# Fitting an antibody to a helical face of Alba

This site on Alba, a DNA/RNA-binding protein from TACK group archaea, poses a problem of mixed chemistry. One helix exposes greasy side chains, while a second helix and its adjoining loop add polar and charged groups. An antibody has to cover the former without stranding the latter away from water.

Target sequence: MSKANKKTEEENVAEQKEAAPSAPQKKSEPNVIYIGKKGVMAYVLSAVLQLSQSPFVVLKSRGRAISKAVDVSQVLINRFGDGKYFVKEVNLGTETLQAPDGTSRNVSTIDIVVSKKA

Starting antibody Fv: VH: QVQLVQSGPEVKKPGTSMKISCKASGFPFKIYALQWVRQARGQRLEWIGWIIPLVANANYAQKFQERVTITRDMSTSTAYMELSSLRSEDTAVYYCAAEVLGPPDGHYWGQGTLVTVSS VL: DIQMTQSPSSLSASVGDRVTITCRASQSIFSYLNWYQQKPGRAPKLLIYAASNLQSGVPSRFSGSGSGTDFTLTISSLQPEDFATYYCQQMGRTPLTFGQGTKLEIK

Computed backbone of the complex, before any changes:
């Protein structure tokens, strides 16, 4: 019984199902990509699209997804940027997340701003 | 399933141009990244360039920058590679290859197009 | 440009042998490396992507390892259909360059 594989598939399906009704609450955060369980290249494609329409994109992630957010930024710059993209800013932080049972935990966060060069 | 079907073989004279098509099917064309690669007889694979159909952004190896144009047509799900000012050393099999940038991940090759450049 | 060097350029082996082929990058490509098998007159076929991930439909006797600059393709028990030329391609930075190939001949 492979719980890791099953969990990864369920998280991908849950992410797809939840993207429609309950996840996004703020339309005032254009240019933001939240890094979750999808593959690196799917996020890179979203970032390429965003940069075709805007001067920057923000890659936001937390916890175990931080390493993936860094990978997305580097693949974006090195494979897709043709020397025209760069990391403008990296913001590190901590968020307190609350579980449904009322308990809370701290998780590390990262915001990576990738911009076009002038 | 992803399929890449390339246009047929071509025989060209030096100094002319050639244009190869690569029609993709199986997933929405916008989620591909398509590269063009060539191989002369007995030689290594050589990367020419690539395109992201969603944004029509193309990138070329320096060697080909002055002679190659990679384009696409979203309505037919087809990518094109045109090489101008042909020389005999451009004789090779030209491949398109696609990386699907979403689940399920995958990497697929066209059947190849032989281009022969001779007097 | 990142240069990719394969070793050996050719080798001969018997059915059942364990075979290793190496690929070295001139600078770090992290884990962004693909391995391909190519038989005469045919297009390359993806075996391994991102250094160690087996492509769907590829036999489990193929495996890949490495990160940074040094990468290895392993065939654990060579089969007659594995006679081919093998290429690595770095996927880390454009231009996405290939190694020169390793020709595997079956004794």
């Amino acid at each position: 019984m492979s719980k890791a594989n099953k969990k990864t598939e369920e998280e991908n399906v849950a992410e797809q199902k939840e993207a429609a009704p309950s996840a996004p609450q703020k339309k005032s955060e254009p240019n933001v990509i939240y890094i979750g369980k999808k593959g690196v290249m799917a996020y890179v494609l979203s970032a390429v699209l965003q940069l075709s329409q805007s001067p920057f994109v923000v890659l936001k992630s937390r916890g175990r997804a931080i390493s993936k957010a860094v990978d997305v930024s580097q693949v974006l710059i090195n494979r897709f940027g043709d020397g025209k993209y760069f990391v403008k800013e990296v913001n590190l932080g901590t968020e307190t997340l609350q579980a449904p049972d009322g308990t809370s935990r701290n998780v590390s966060t990262i915001d990576i701003v990738v911009s076009k060069k002038a | 399933q992803v399929q890449l079907v390339q246009s047929g073989p071509e025989v060209k004279k030096p100094g002319t141009s050639m244009k190869i098509s690569c029609k993709a099917s199986g997933f929405p064309f916008k989620i591909y990244a398509l590269q063009w690669v060539r191989q002369a007889r007995g030689q290594r694979l050589e990367w020419i360039g690539w395109i992201i159909p969603l944004v029509a952004n193309a990138n070329y190896a320096q060697k080909f920058q002055e002679r190659v144009t990679i384009t696409r047509d979203m309505s037919t799900s087809t990518a094109y590679m045109e090489l101008s000012s042909l020389r005999s050393e451009d004789t090779a099999v030209y491949y398109c290859a696609a990386e699907v940038l979403g689940p399920p991940d995958g990497h697929y090759w066209g059947q190849g197009t032989l281009v022969t450049v001779s007097s | 440009d990142i240069q990719m060097t394969q070793s050996p350029s050719s080798l001969s082996a018997s059915v059942g042998d364990r075979v290793t082929i190496t690929c070295r990058a001139s600078q770090s490509i992290f884990s962004y490396l693909n391995w391909y098998q190519q038989k005469p007159g045919r297009a390359p076929k993806l075996l391994i992507y991102a250094a160690s991930n087996l492509q769907s439909g590829v036999p489990s006797r193929f495996s890949g390892s490495g990160s940074g600059t040094d990468f290895t393709l392993t065939i654990s028990s060579l089969q007659p259909e594995d006679f081919a030329t093998y290429y690595c391609q770095q996927m880390g930075r454009t231009p996405l360059t290939f190694g020169q190939g390793t020709k595997l001949e079956i004794k």

All structures and binding changes here came from computation, with nothing measured at the bench. HC and LC denote the heavy and light chains, each numbered sequentially. Every design was compared with the parent sequence, meaning the best one up to that point.

At the start, HC I31, L54, V55 and L101 lay along the target helix spanning M41 to S52. HC W50 and I52 met target F80, HC E99 formed a salt bridge with target R79, and the LC contacted target V75, N78 and R79.

## Design 1

For the variant with HC L101G, LC G92L and LC R93K, predicted binding was far worse. No reliable pose emerged. HC L101, in CDR-H3, had rested on target M41 and L45, and LC R93 had hydrogen-bonded to target N78. Glycine has no side chain to cover that hydrophobic patch, a plausible cause of the decline.

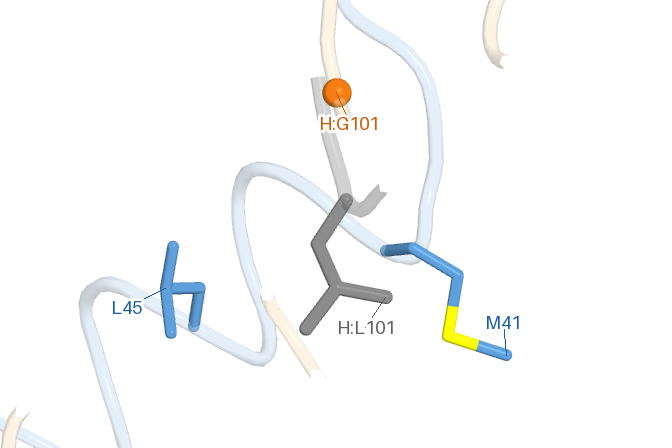
HC L101G overlaid on the parent pose near target M41 and L45, with the old side chain gray, the new one orange and target residues blue. Each close-up shows one of several predicted models, with close polar atoms joined by dashes; only those that persist from model to model count as bonds in the text.

## Design 2

As a result of HC G102L and LC G92L, predicted affinity increased. Where the glycines had offered little, HC L102 reached target M41, A42 and L45, and LC L92 lay against target N78. The pose shifted, and LC T94 traded its backbone bond with target N78 for bonding to D82. Extra buried surface probably helped, and both leucines were carried forward.

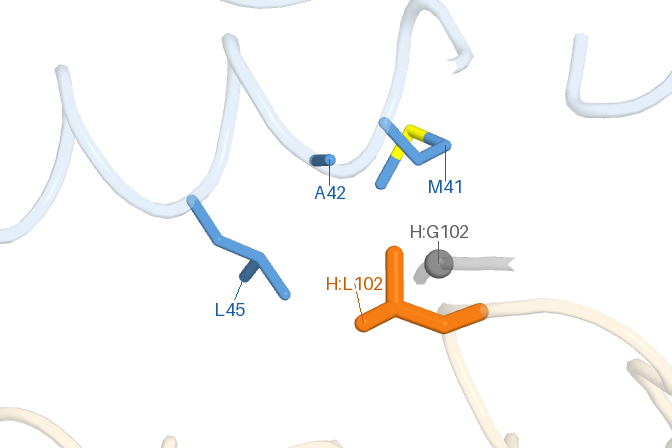
HC G102L beside target M41, A42 and L45.

## Design 3

When HC L102I, LC L92F and LC R93G were introduced, modelled binding was weakened. Isoleucine kept target L45 but lost M41 and A42, perhaps because it branches closer to the backbone. LC F92 still met target N78, and LC 93 was marginal before and after. In the shifted pose, HC L101 also left target F80.

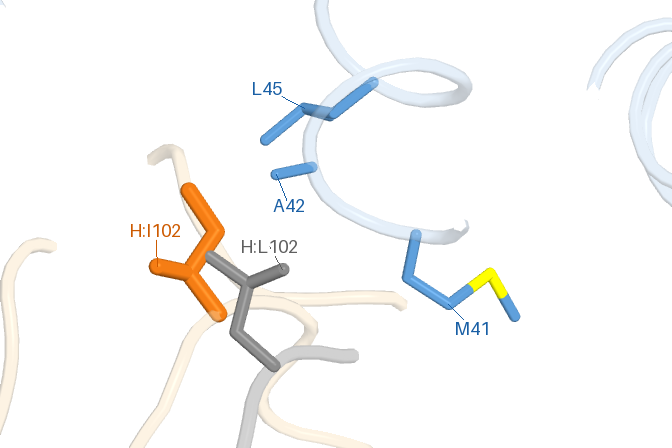
HC L102I with target M41, A42 and L45.

## Design 4

Following HC I52W, V55P and L101P with LC Y49S, predicted binding was sharply reduced. The complex could not be placed with confidence. HC I52 had touched target F80, HC V55 target V48, L49 and S52, and HC L101 target M41, L45 and F80. Added bulk and backbone-constraining prolines may have disrupted this packing. Framework residue LC Y49 had made no consistent contact.

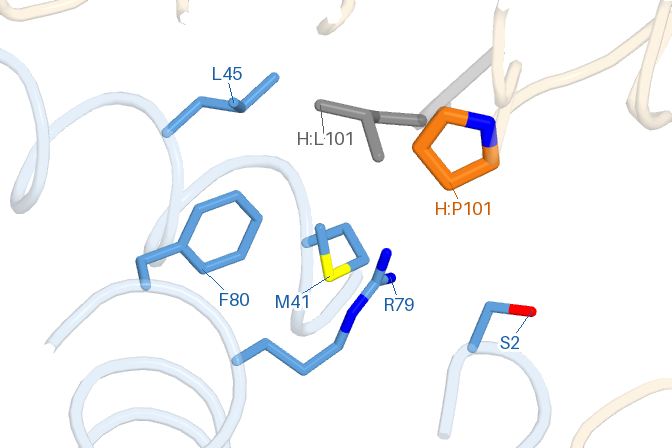
HC L101P overlaid on the parent pose near target M41, L45, R79 and F80.

## Design 5

Against the parent sequence, HC L101M with LC Y32F, R93Y and T94N raised predicted affinity. Methionine kept the leucine's partners, added target V44 and made a backbone hydrogen bond with A42, suggesting that a long, flexible side chain suits this patch.

As the pose adjusted, LC F32 moved from target N78 and R79 to D71 and V75. LC Y93 settled against target N78, and LC N94 bonded to the backbone of target R79, where threonine had engaged D82. All four mutations were kept, with the credit undivided.

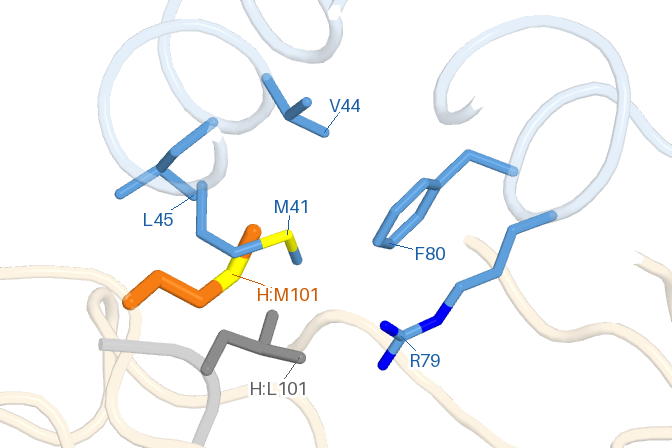
HC L101M among target M41, V44, L45, R79 and F80.

## Design 6

For the variant with HC I52L and E99Q plus LC L92Y and Y93N, computed binding was much worse. There was no dependable pose to inspect. Glutamine lacks the charge with which HC E99 had paired with target R79, making it one suspect. The other mutations altered residues touching target V48 and F80 (HC 52), Q74 and V75 (LC 92), and N78 (LC 93).

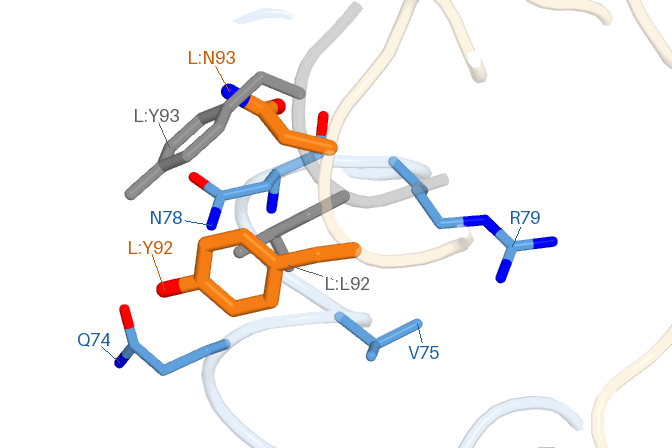
LC L92Y and Y93N near target Q74, V75, N78 and R79.

## Design 7

As a result of HC M101S and L102I with LC M91E and L92Y, predicted affinity fell steeply. Both HC positions lost their hold on the target's M41–L45 stretch, and the pose moved. LC Y92 retained target Q74 and V75 but not the backbone bond to R79. LC E91 gained a salt bridge with target R79, which apparently could not make up for the lost packing.

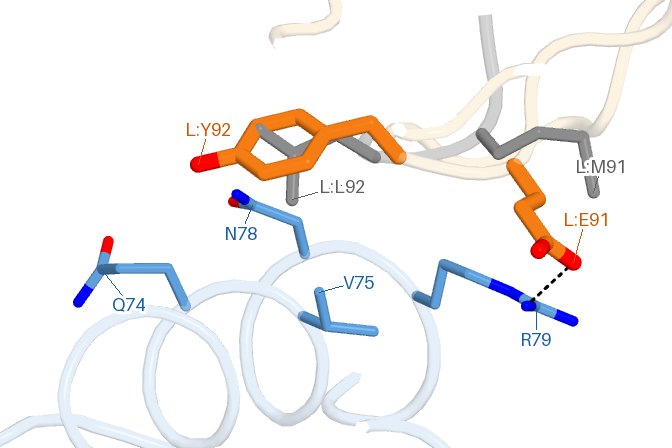
LC L92Y and M91E with target Q74, V75, N78 and R79.

## Design 8

When HC V55W and LC N94E entered the parent sequence, modelled binding was greatly weakened. No convincing pose remained. Tryptophan may have been too large where valine had met target V48 and S52. Equally, glutamate could not donate the hydrogen bond that LC N94 had made to the backbone of target R79.

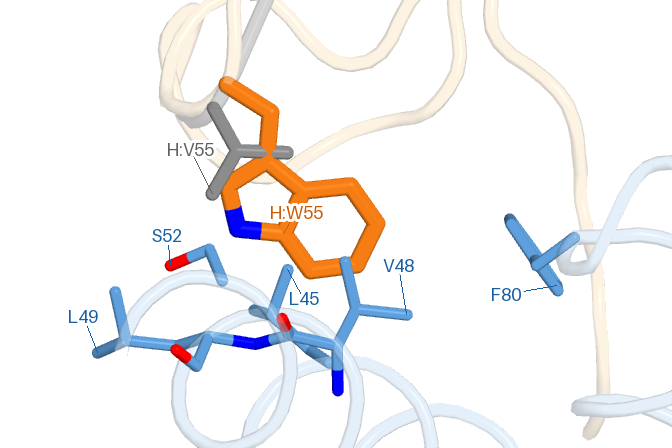
HC V55W overlaid on the parent pose near target L45, V48, L49, S52 and F80.

## Design 9

Following HC W50L, HC E99D and LC F32S, predicted binding was severely reduced. The pose became uncertain. These mutations removed the rings that had lain against target R79 and F80 (HC 50) and D71 and V75 (LC 32). Aspartate preserved the charge at HC 99 but may have been too short to reach target R79.

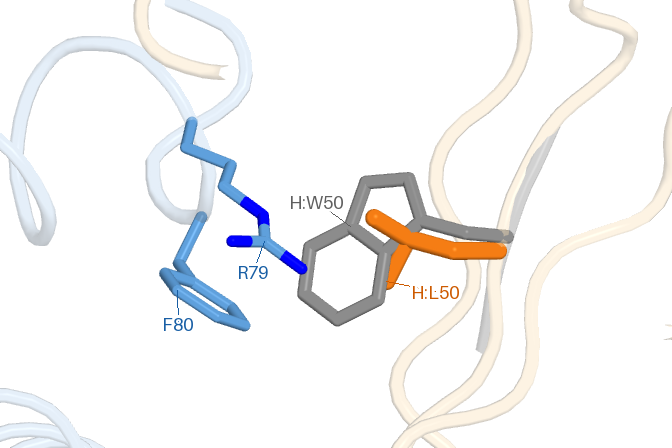
HC W50L overlaid on the parent pose beside target R79 and F80.

## Design 10

Relative to the parent sequence, HC N59A with LC F32I, L92R and L96F lowered predicted affinity drastically. No trustworthy pose was obtained. HC N59 had touched target D82, while the LC residues had lined the helix from target D71 to R79. An arginine at LC 92 might repel target R79, though the simultaneous changes in shape could matter as much.

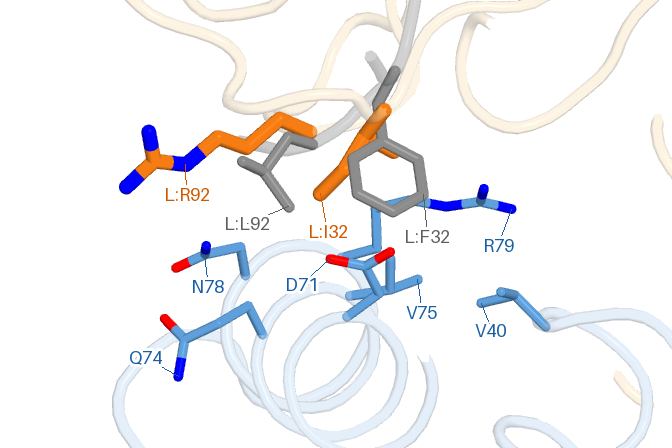
LC L92R and F32I near target V40, D71, Q74, V75, N78 and R79.

## Design 11

For the variant with HC A33V, N57K, L102G and H107Y, predicted binding was better. HC N57 had only grazed target F80, whereas lysine hydrogen-bonded to that residue's backbone and to target Y85, and formed a salt bridge with D82. Its length and charge seemed well matched to this acidic loop.

HC V33 added packing on target F80, and HC 107 stayed clear of the interface. Returning HC 102 to glycine gave up contact with target A42 and L45, so that leucine was dispensable in this setting. All four mutations were carried forward.

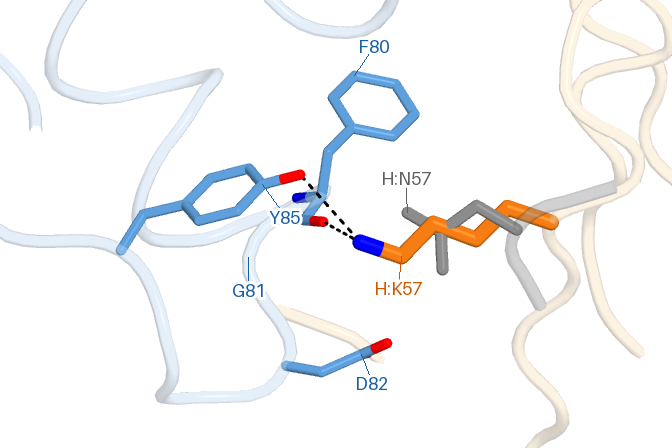
HC N57K beside target F80, G81, D82 and Y85.

## Design 12

As a result of HC V33L, K57I and D105S with LC L96W, computed affinity dropped heavily. The model found no secure pose. Isoleucine could supply none of the polar bonds made by HC K57, and larger residues at HC 33 and LC 96 may have crowded target F80 and R79. HC D105 had only brushed target G39.

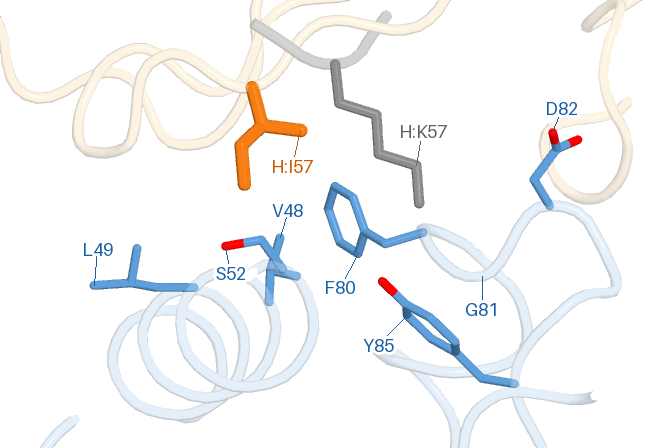
HC K57I near target V48, L49, S52, F80, G81, D82 and Y85.

## Design 13

When HC V33E, HC V55I and LC M91L were introduced, predicted binding was weakened. HC 33 exchanged packing on target F80 for a salt bridge with R79, HC 55 moved from target L49 to L45, and LC L91 gained a backbone bond to target R79. The pose shifted, however, and HC K57 lost its hydrogen bonds to target F80 and Y85, perhaps outweighing those gains.

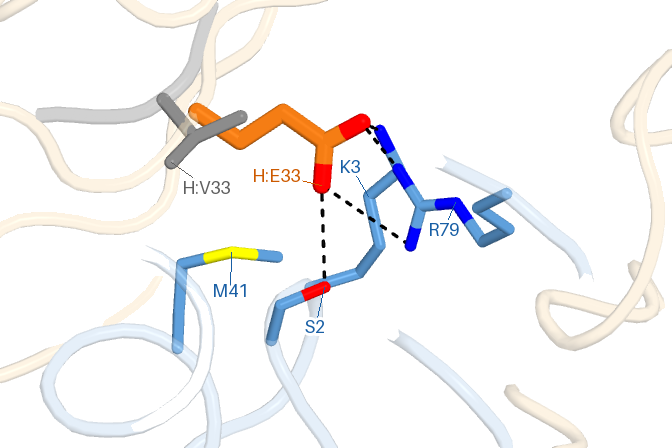
HC V33E near target M41 and R79, with the parent overlaid on the new pose.

## Design 14

Following HC P28T, HC L34M and LC F30L, modelled binding was enhanced. Neither HC position contacted the target consistently, and LC L30 met target Q74 just as phenylalanine had, so their own contacts do not explain the gain. The effect may have been indirect: HC I31 regained target L45, HC M101 its backbone bond with target A42, and LC F32 reached target V40. This became the parent sequence.

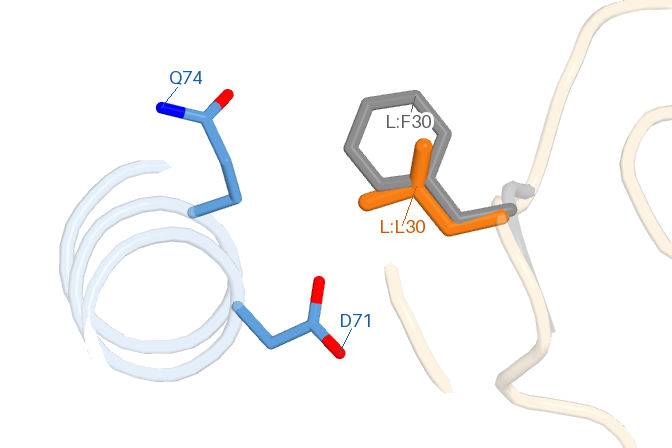
LC F30L near target D71 and Q74, with the parent overlaid on the new pose.

## Design 15

With the parent sequence as the baseline, HC V33I and L54H plus LC L30P and L96S lowered predicted affinity. HC I33 added target L45, and LC S96 hydrogen-bonded to target R79 in place of packing on it. But the more polar HC H54 left target L45 and L49, LC P30 left target Q74, and HC K57 lost its salt bridge. These losses probably dominated.

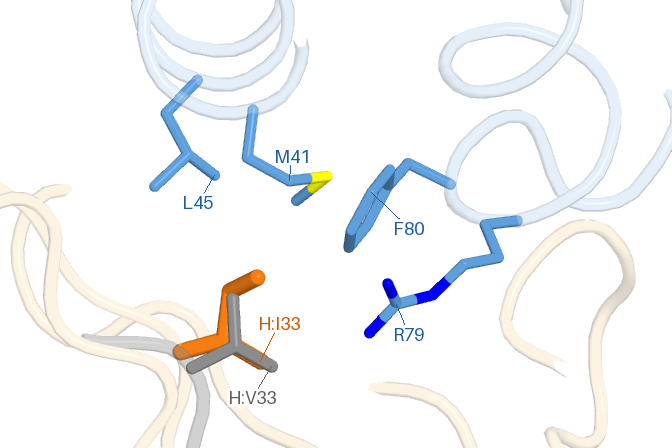
HC V33I with target M41, L45, R79 and F80.

## Design 16

For the variant with HC L54Y and LC F32M, predicted binding was about the same. Tyrosine kept target L49 but not L45, and methionine kept only V75 of the ring's target partners. New packing by HC I31, V33 and K57 may have compensated for this and for lost bonds to target D82. The parent sequence was retained.

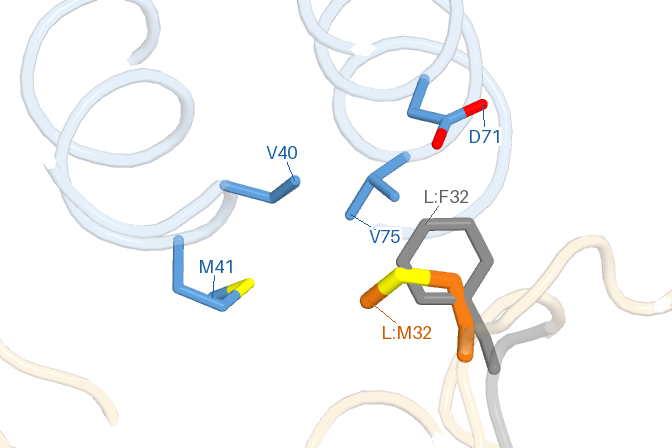
LC F32M with target V40, M41, D71 and V75.

## Design 17

As a result of HC V33G, E99V and D105A with LC F32L, predicted affinity decreased greatly. HC 33 lost target F80, HC 99 lost its salt bridge with target R79, and the faint contacts of HC 105 vanished. LC L32 held target D71 and V75 but not V40 or M41. The pose shifted, plausibly because central anchors had gone together.

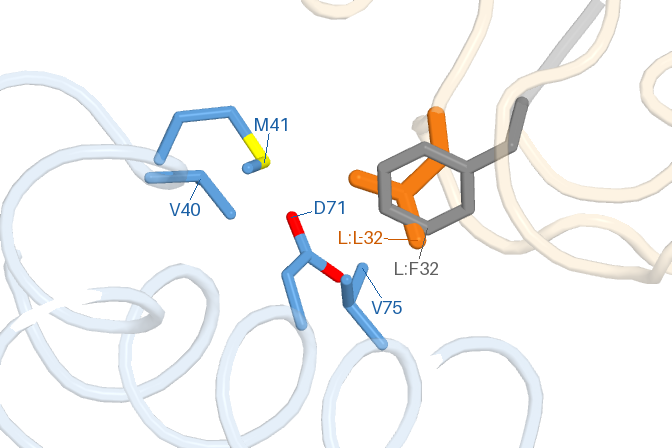
LC F32L with target V40, M41, D71 and V75.

## What this target wants

Design 14 was the best overall, with a confidently modelled interface and far better predicted binding than the start.

Final sequence: VH: QVQLVQSGPEVKKPGTSMKISCKASGFTFKIYVMQWVRQARGQRLEWIGWIIPLVAKANYAQKFQERVTITRDMSTSTAYMELSSLRSEDTAVYYCAAEVMGPPDGYYWGQGTLVTVSS VL: DIQMTQSPSSLSASVGDRVTITCRASQSILSFLNWYQQKPGRAPKLLIYAASNLQSGVPSRFSGSGSGTDFTLTISSLQPEDFATYYCQQMLYNPLTFGQGTKLEIK

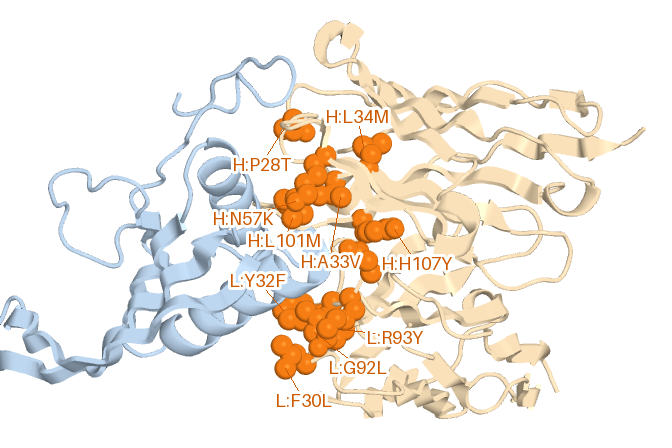
The final complex, with the target pale blue, the binder pale orange and side chains that differ from the start as orange spheres.

The predictions favored hydrophobic cover for target M41, V44, L45, L49 and F80. That meant methionine at HC 101, aliphatic residues at HC 31, 33, 52 and 54, and tryptophan at HC 50. Along target Q74, V75 and N78, they favored leucines at LC 30 and 92 and aromatic rings at LC 32 and 93, although methionine at LC 32 was tolerated alongside tyrosine at HC 54.

The preferred polar partners were specific: HC E99 for the charge of target R79, LC N94 for its backbone, and HC K57 and N59 for target D82.

Designs fared worse in the predictions when they put glycine, serine or proline at HC 101, replaced HC E99 or K57, or placed tryptophan at HC 52, HC 55 or LC 96. Adding another acid for target R79 did not rescue designs that gave up packing. Because the mutations always came in groups, each of these preferences remains an inference.